Interviewer: What is the target?

Designer: A bacterial protein annotated as a photosystem I iron-sulfur center. The binder, an antibody Fv, covers a patch of strands and loops mixing basic, acidic and hydrophobic side chains. Every structure and binding effect here is predicted by computer, not measured in a laboratory.

Interviewer: The target sequence is: MAKVKGDIIIDIEKCKGCELCAAACPQHSLELSRKLNSKGYHYIVKIEDNCTGCTNCALVCPDSVIRVFRKTEKKKEQVATITNVTGDITVKVKS

The starting design is: VH: EVQLQQSGADLVKPGASVKLSCTASGFTDNDYNLHWVKQRPEQGLEWIGRIYVEADLEKYDPKFQGKATITTDTSSNTAYLQLSSLTSEDTAVYYCASMRYSFDSSNNYWGQGTSVTVSS VL: DIQMTQSPASLSASVGETVTITCRASGNIYYGLAWYQQKQGKSPQLLVYSTDNLADGVPSRFSGSGSGTQYSLKINSLQPEDFGSYYCQHHYMPSPTFGGGTKLEIK

Here is the predicted structure of the unmutated complex.
Amino acid sequence: MAKVKGDIIIDIEKCKGCELCAAACPQHSLELSRKLNSKGYHYIVKIEDNCTGCTNCALVCPDSVIRVFRKTEKKKEQVATITNVTGDITVKVKS
Amino acid sequence: EVQLQQSGADLVKPGASVKLSCTASGFTDNDYNLHWVKQRPEQGLEWIGRIYVEADLEKYDPKFQGKATITTDTSSNTAYLQLSSLTSEDTAVYYCASMRYSFDSSNNYWGQGTSVTVSS
Amino acid sequence: DIQMTQSPASLSASVGETVTITCRASGNIYYGLAWYQQKQGKSPQLLVYSTDNLADGVPSRFSGSGSGTQYSLKINSLQPEDFGSYYCQHHYMPSPTFGGGTKLEIK
């Protein structure tokens, strides 16, 4: 499996605190804040940096307040490995 | 620059409690976790727990539930680790640390450690 | 909870040698692994995060690798300042535990 790292950005002012995203996160990255946003709702926060970018939280959010980012091994890394095949450099494919 | 300044060494008796402090400076907001780590003499590092400062949300290693209590005072930028019912097993250096491993960057800061000695 | 098994517990090596320290996780940690160095009497310092990213100011003779449950820290061409203790830590799950440590001593 390729190395996968994710992150999210939450628009806390639009969050209504339903917690569906926390229930959907397999990494347990999200918790409901004890604080209120300007509209009087407790809002969801990312409390851990263990996100894989699976998008589950964004898919279930009824208010569409979550944007998801992923960093995976790129074709550039694989192409660079290919261009070095003729040298003494060990080729690393994948994960 | 971020700095974490810890309280001074403590010598305490078994059965007592101690409250260690960690004062943060240089953070631009409260969007960070503050962690506590135990190191017994000549031993490795043990994660005790953390508090997410922005939301005042704490979490503990199960081994330390009931032993450790983590709190904050945001007006003074200070986090606390309280250890209760002290025994000789609690003799250690205790570190506070901010550990952030973001998408492709890190912010990682450690306090200088506080030595706690529990003696009869 | 994820437990980290680090090996070896101690290691003797000479300046100029290359050494490898390993960590095994009790479950998949999906590249969420950091390496720390600790000098005697000092706070731990981050060397590597997310398997293979060097922390700022860390010399390129340090490198990390691995996937799944198996991870390694490699130190090429040991320098006198590299002797001390090394710890792995997963940062994948909410309870980020440490490996047992490796004491690297000069031969």

Numbering is sequential along each chain. H: and L: mark the heavy and light chains, and unprefixed residues are the target's. The opening round is H:D56S, in CDR-H2, where aspartate holds R34 by a salt bridge and a backbone hydrogen bond. Which way would binding move?

Designer: Probably nowhere; the prediction stays flat, so the starting design remains the running best. Serine keeps the backbone bond without the salt bridge, suggesting that this charge is dispensable.

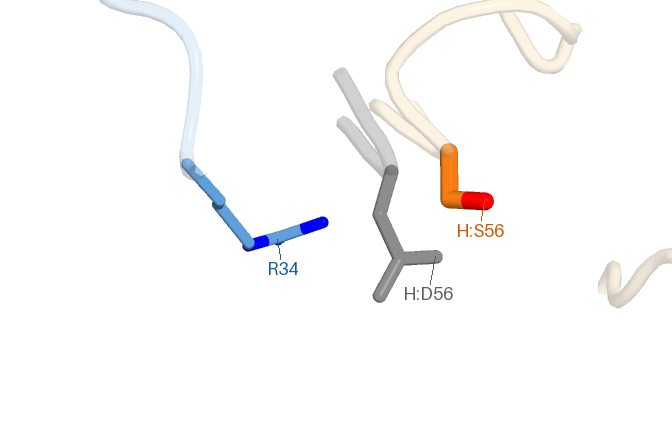
H:D56S beside R34, with the old side chain gray, the new one orange and target residues blue. Each close-up shows one of several predicted models, with close polar atoms joined by dashes; a bond that most other predictions lack is treated as absent in the text.

Interviewer: L:G32N replaces a CDR-L1 glycine with no steady target contact. Does it compromise binding?

Designer: No, it's a predicted improvement and becomes the running best. Asparagine hydrogen-bonds to K5 and rests against N50, so a small polar side chain seems to fill unused space.

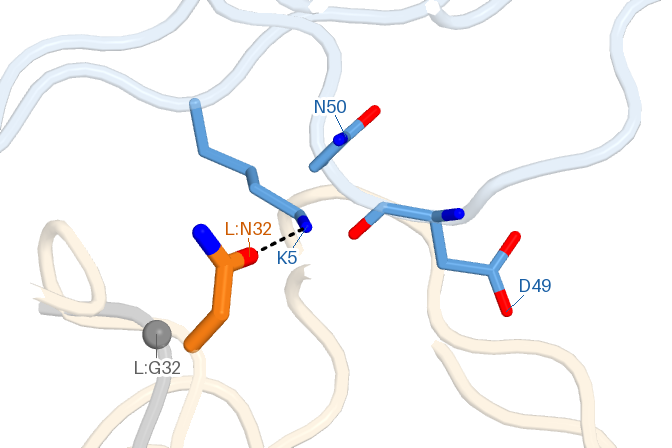
L:G32N with K5, D49 and N50.

Interviewer: H:E58 in CDR-H2 forms a salt bridge with R34. Is the H:E58Q variant a weaker or stronger partner?

Designer: Weaker, the model suggests, so glutamate stays. Glutamine still hydrogen-bonds to R34, but being similar in size and neutral, it probably loses the benefit of charge pairing.

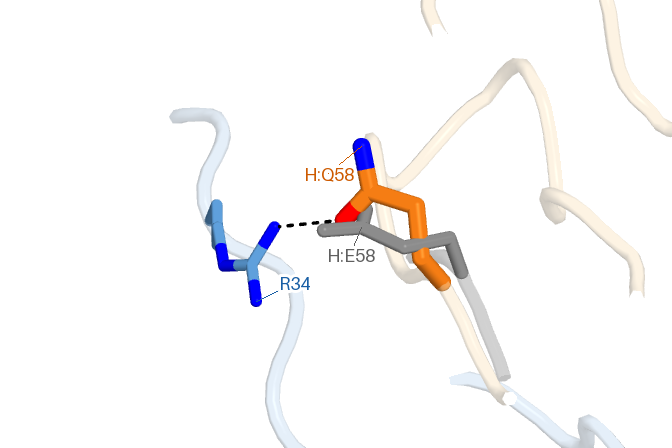
H:E58Q next to R34.

Interviewer: H:Y101 in CDR-H3 lies against D49 and bonds to it through its backbone. If the running best acquires H:Y101K, where does binding go?

Designer: Downward, by prediction. Lysine bonds with K46 instead, and the D49 contacts disappear. Losing the ring while adding positive charge near a target lysine may explain it.

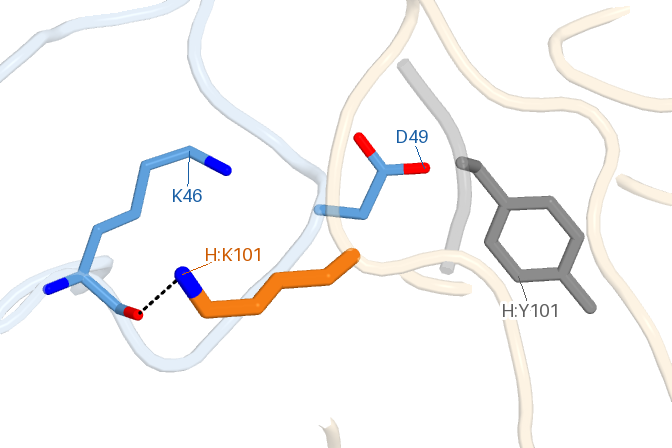
H:Y101K with K46 and D49, the old binder laid onto the new pose.

Interviewer: This round combines H:Y52N, H:D56E, L:Y31R and L:P94L. H:Y52 contacts V45 and I47, H:D56 meets R34 and K35, L:Y31 holds M1 through K3, and L:P94 grazes E48. Does the set compromise binding?

Designer: Yes, in the model, and it is dropped. L:R31 trades the target's N-terminus for a salt bridge with E73, and H:N52 loses V45, while the other two keep similar contacts. No single mutation can be blamed from this.

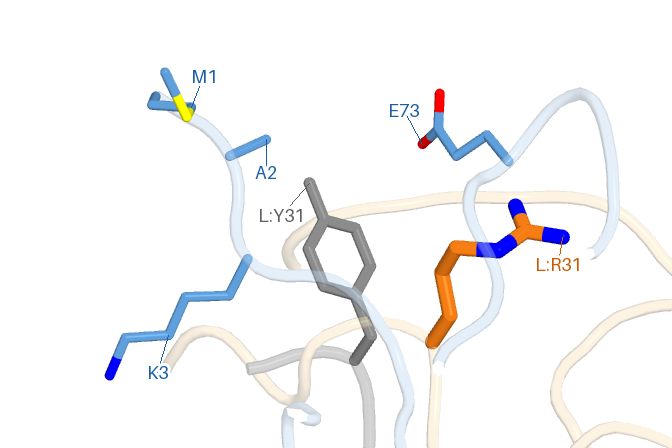
L:Y31R with M1, A2, K3 and E73.

Interviewer: Take H:Y52N alone, removing the CDR-H2 ring from V45 and I47. Weaker or stronger?

Designer: Apparently neither, as predicted, so tyrosine stays. Asparagine still touches I47. The ring seems optional, and the previous loss probably involves the other mutations.

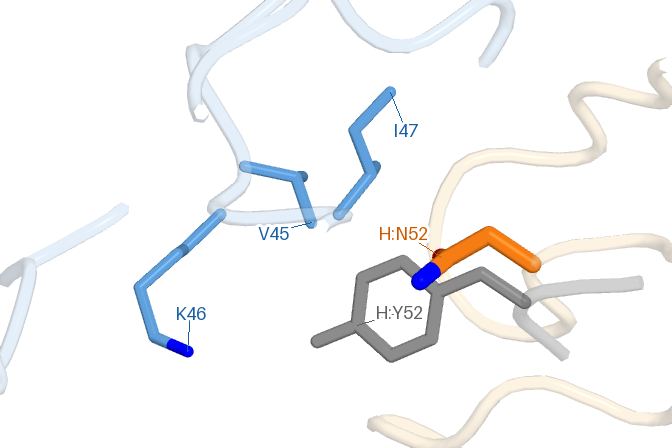
H:Y52N near V45, K46 and I47.

Interviewer: L:Y30 in CDR-L1 only brushes Q27. Which direction would L:Y30D take binding?

Designer: Upward, the prediction says, giving a new running best. Aspartate merely skims Q27 and T52, while L:N53 gains a hydrogen bond to K3. Negative charge may suit this lysine-rich target, but the direct contacts explain little.

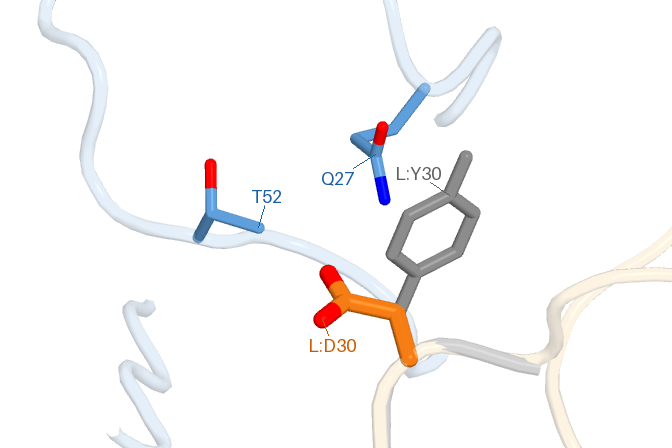
L:Y30D with Q27 and T52.

Interviewer: H:D56 lies against R34 and K35, with a backbone bond to R34. Does H:D56G compromise binding?

Designer: Yes, the predicted loss is large. That bond survives, but the packing goes, and neighboring H:A55 loses its backbone pairing with R34. Since serine is tolerated earlier, glycine's flexibility is a likelier cause than the missing charge.

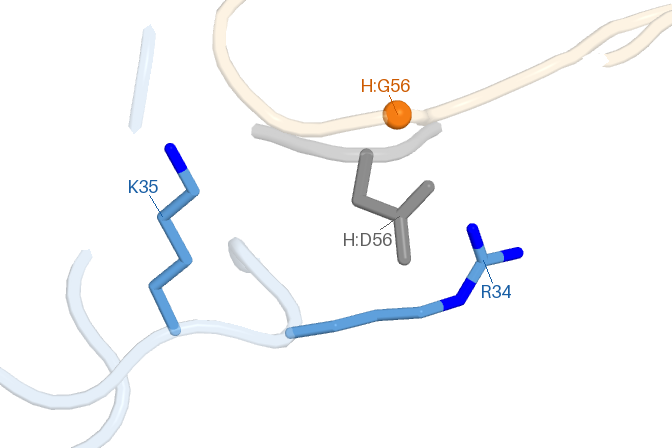
H:D56G beside R34 and K35.

Interviewer: Next come H:E54A, H:L57P, H:F103G and L:M93Y. H:E54 bonds to Y43, H:L57 touches E31, H:F103 spans K5, G6, D7, F69 and K71, and L:M93 has no stable contact. A weaker or stronger partner?

Designer: Far weaker, by prediction, with no reliable binding pose. Stripping away the CDR-H3 ring or putting proline into CDR-H2 could be responsible, but this round cannot separate the mutations.

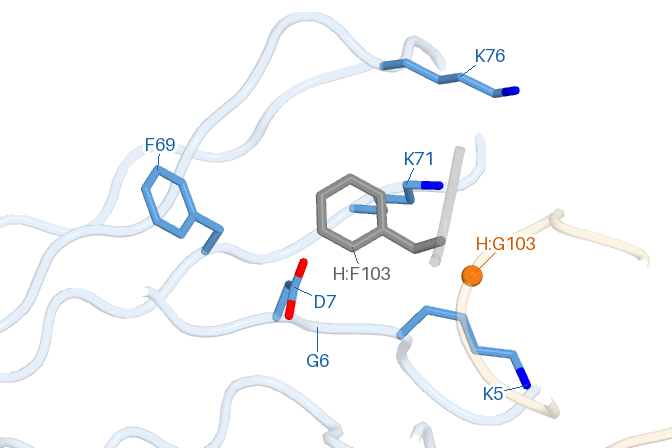
H:F103G with K5, G6, D7, F69, K71 and K76.

Interviewer: Suppose the running best takes H:Y52D, H:K59N, H:F103Q and L:Y92Q. H:Y52 covers V45 and I47, H:K59 grazes E48, H:F103 spans its patch around F69, and L:Y92 contacts N50. Where does binding go?

Designer: Steeply downward in the model, which cannot place the antibody with confidence. Exchanging three aromatic rings for polar groups plausibly removes too much packing, though individual effects are unknown.

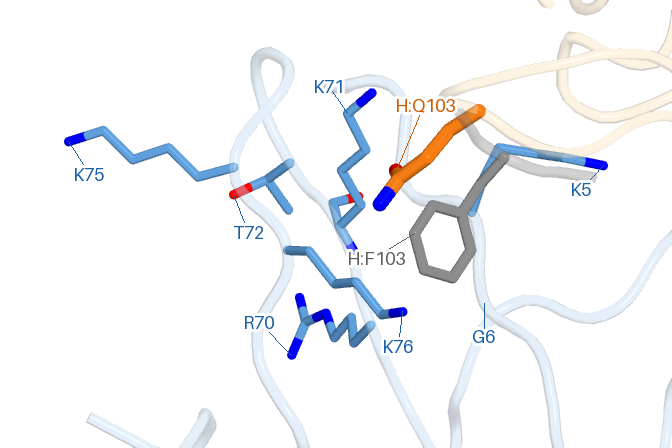
H:F103Q, laid onto the earlier design's pose, with K5, G6, R70, K71, T72, K75 and K76.

Interviewer: H:L57 in CDR-H2 rests on E31. Does H:L57V compromise binding?

Designer: Yes, it is expected to, so leucine stays. Valine still touches E31. Its shorter side chain may cover less surface, but the contacts don't settle the reason.

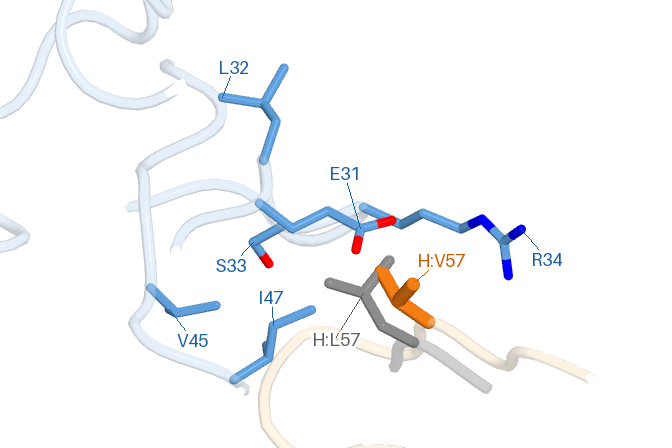
H:L57V with E31, L32, S33, R34, V45 and I47.

Interviewer: H:F103D alone replaces the ring lying across K5, G6, D7, F69 and K71. Weaker or stronger?

Designer: Much weaker, the prediction indicates. Aspartate makes only glancing contact with K5 and K71. Despite those lysines, the patch seems to want a broad ring, and D7 may repel an acid.

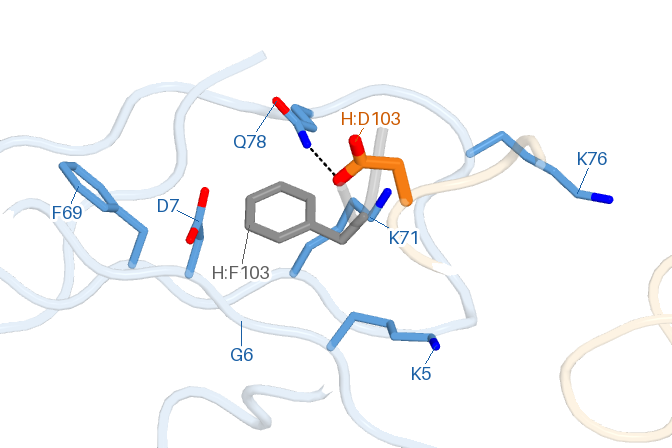
H:F103D with K5, G6, D7, F69, K71, K76 and Q78.

Interviewer: H:A55 in CDR-H2 sits against S33 and V45 and pairs backbone to backbone with R34. How would H:A55P move binding?

Designer: Sharply downward, as modelled. Proline touches S33, K35, Y43 and V45, yet the backbone bonds from both H:55 and H:56 to R34 vanish. Proline lacks an amide hydrogen and restricts the backbone, which probably disrupts that pairing.

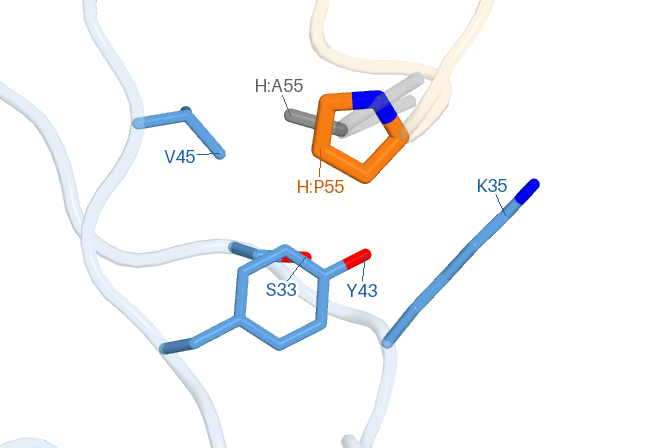
H:A55P among S33, K35, Y43 and V45.

Interviewer: Now H:E54A, H:L57I, H:F103Y and L:M93R together. H:E54 bonds to Y43, H:L57 meets E31, H:F103 covers its usual patch, and L:M93 has no steady partner. Do they compromise binding?

Designer: No, predicted binding improves, and all four enter the running best. L:R93 in CDR-L3 bonds to the Q27 backbone and lies against H28 and E48. H:Y103 and H:I57 preserve the packing, H:A54 keeps a backbone bond to Y43, and H:S102 gains a bond to D7. Arginine's added reach is a plausible contributor, but none is isolated.

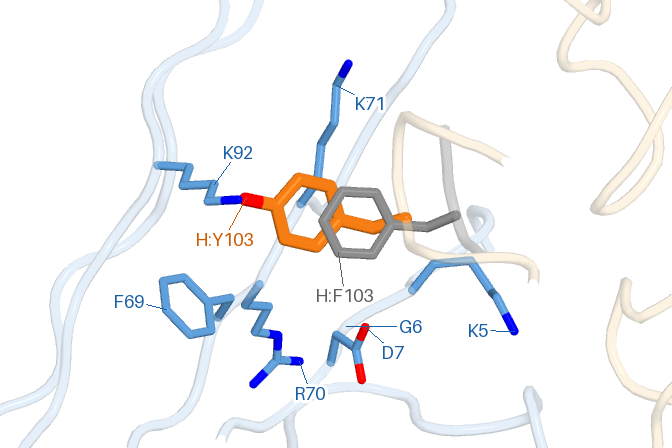
H:F103Y with K5, G6, D7, F69, R70, K71 and K92.

Interviewer: L:S50 in CDR-L2 makes a backbone hydrogen bond to K3. Is L:S50R a weaker or stronger partner?

Designer: Far weaker, in the prediction. Arginine reaches K5, G6 and C51, but the bonds from L:Y31 to M1, L:N32 to K5 and L:N53 to K3 are lost. A bulky cation probably disturbs the hold on this basic N-terminus.

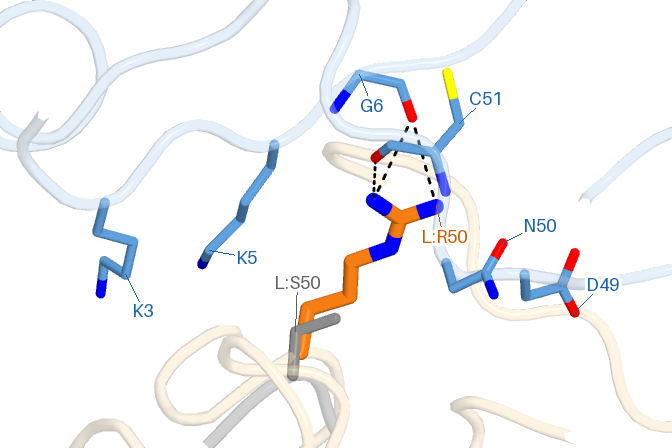
L:S50R with K3, K5, G6, D49, N50 and C51.

Interviewer: L:N32 bonds to K5 and touches N50. With L:N32W, which way does binding go?

Designer: A long way down, the model says. Tryptophan presses against K5, N50 and C51, but its position's hydrogen bond to K5 goes, as do neighboring bonds to K3 and Q27. The space seems suited to something compact and polar.

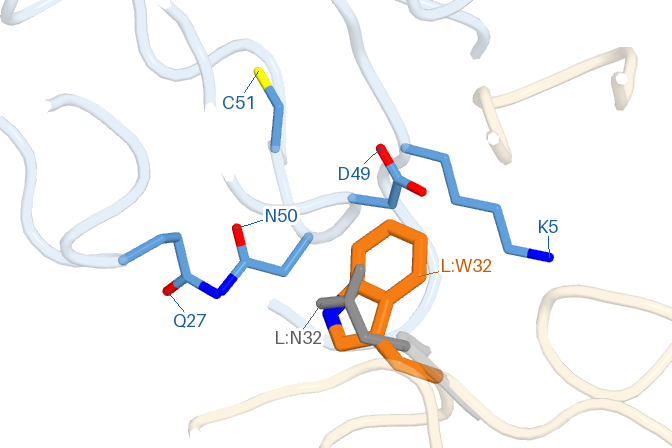
L:N32W with K5, Q27, D49, N50 and C51.

Interviewer: Consider H:A54E, H:Y103F, L:N32G and L:R93G. H:A54 bonds to Y43, H:Y103 spans the F69 patch, L:N32 holds K5 and N50, and L:R93 meets Q27, H28 and E48. Does this compromise binding?

Designer: Yes, heavily, by prediction. H:E54 still bonds to Y43 and H:F103 still packs, but the glycines surrender nearly all their positions' contacts. That implicates the light chain, consistent with the L:G32N round, without proving it.

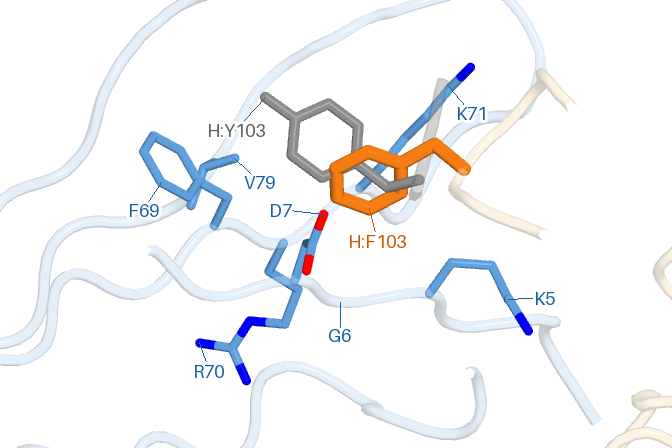
H:Y103F with K5, G6, D7, F69, R70, K71 and V79.

Interviewer: H:Y52M replaces the tyrosine on V45 and I47. Weaker or stronger?

Designer: Stronger, the prediction suggests, so it joins the running best. Methionine retains both contacts, H:A55 gains backbone pairing with K35, and H:D56 forms a salt bridge with R34, though H:R50 and H:K59 lose bridges to E48 and E31. A flexible hydrophobic chain may let the loop settle while covering V45, which asparagine fails to reach.

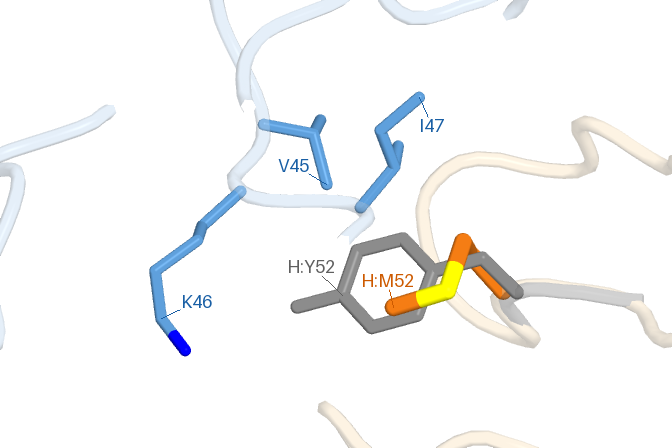
H:Y52M with V45, K46 and I47.

Interviewer: Which design is best overall?

Designer: That one, predicted to bind far better than the start, with a confidently modelled interface. It carries H:Y52M, H:E54A, H:L57I, H:F103Y, L:Y30D, L:G32N and L:M93R.

Its sequence is: VH: EVQLQQSGADLVKPGASVKLSCTASGFTDNDYNLHWVKQRPEQGLEWIGRIMVAADIEKYDPKFQGKATITTDTSSNTAYLQLSSLTSEDTAVYYCASMRYSYDSSNNYWGQGTSVTVSS VL: DIQMTQSPASLSASVGETVTITCRASGNIDYNLAWYQQKQGKSPQLLVYSTDNLADGVPSRFSGSGSGTQYSLKINSLQPEDFGSYYCQHHYRPSPTFGGGTKLEIK

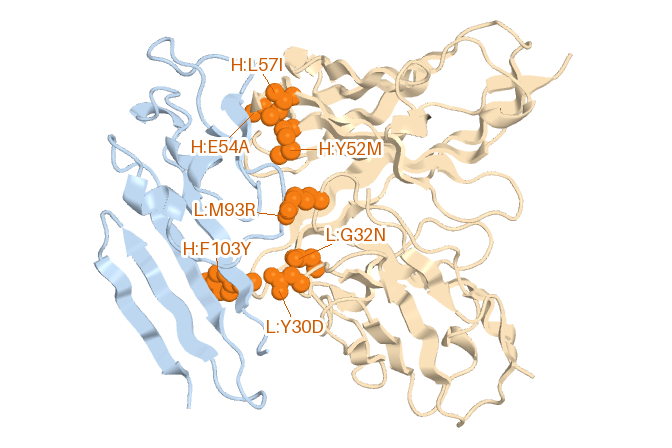
The final complex, with the target pale blue, the binder pale orange and side chains that differ from the start as orange spheres.

Interviewer: What does this target want from a binder?

Designer: In CDR-H3, the predictions favor an aromatic ring at H:103 across K5, D7, F69 and K71, and tyrosine at H:101 against D49. In CDR-H2, they favor methionine at H:52 on V45 and I47, alanine at H:55 pairing with the R34 and K35 backbone, leucine or isoleucine at H:57, and an acid at H:58 for R34.

On the light chain, they favor aspartate at L:30, a compact polar residue at L:32 for K5, and small serine at L:50 by K3. Tyrosine at L:31 and arginine at L:93 also fit, though their evidence comes from combined mutations.

They disfavor proline at H:55, glycine at H:56, an acid at H:103, bulk at L:32, and positive charge at H:101 or L:50. New contacts seem to help little when they cost the surrounding hydrogen bonds.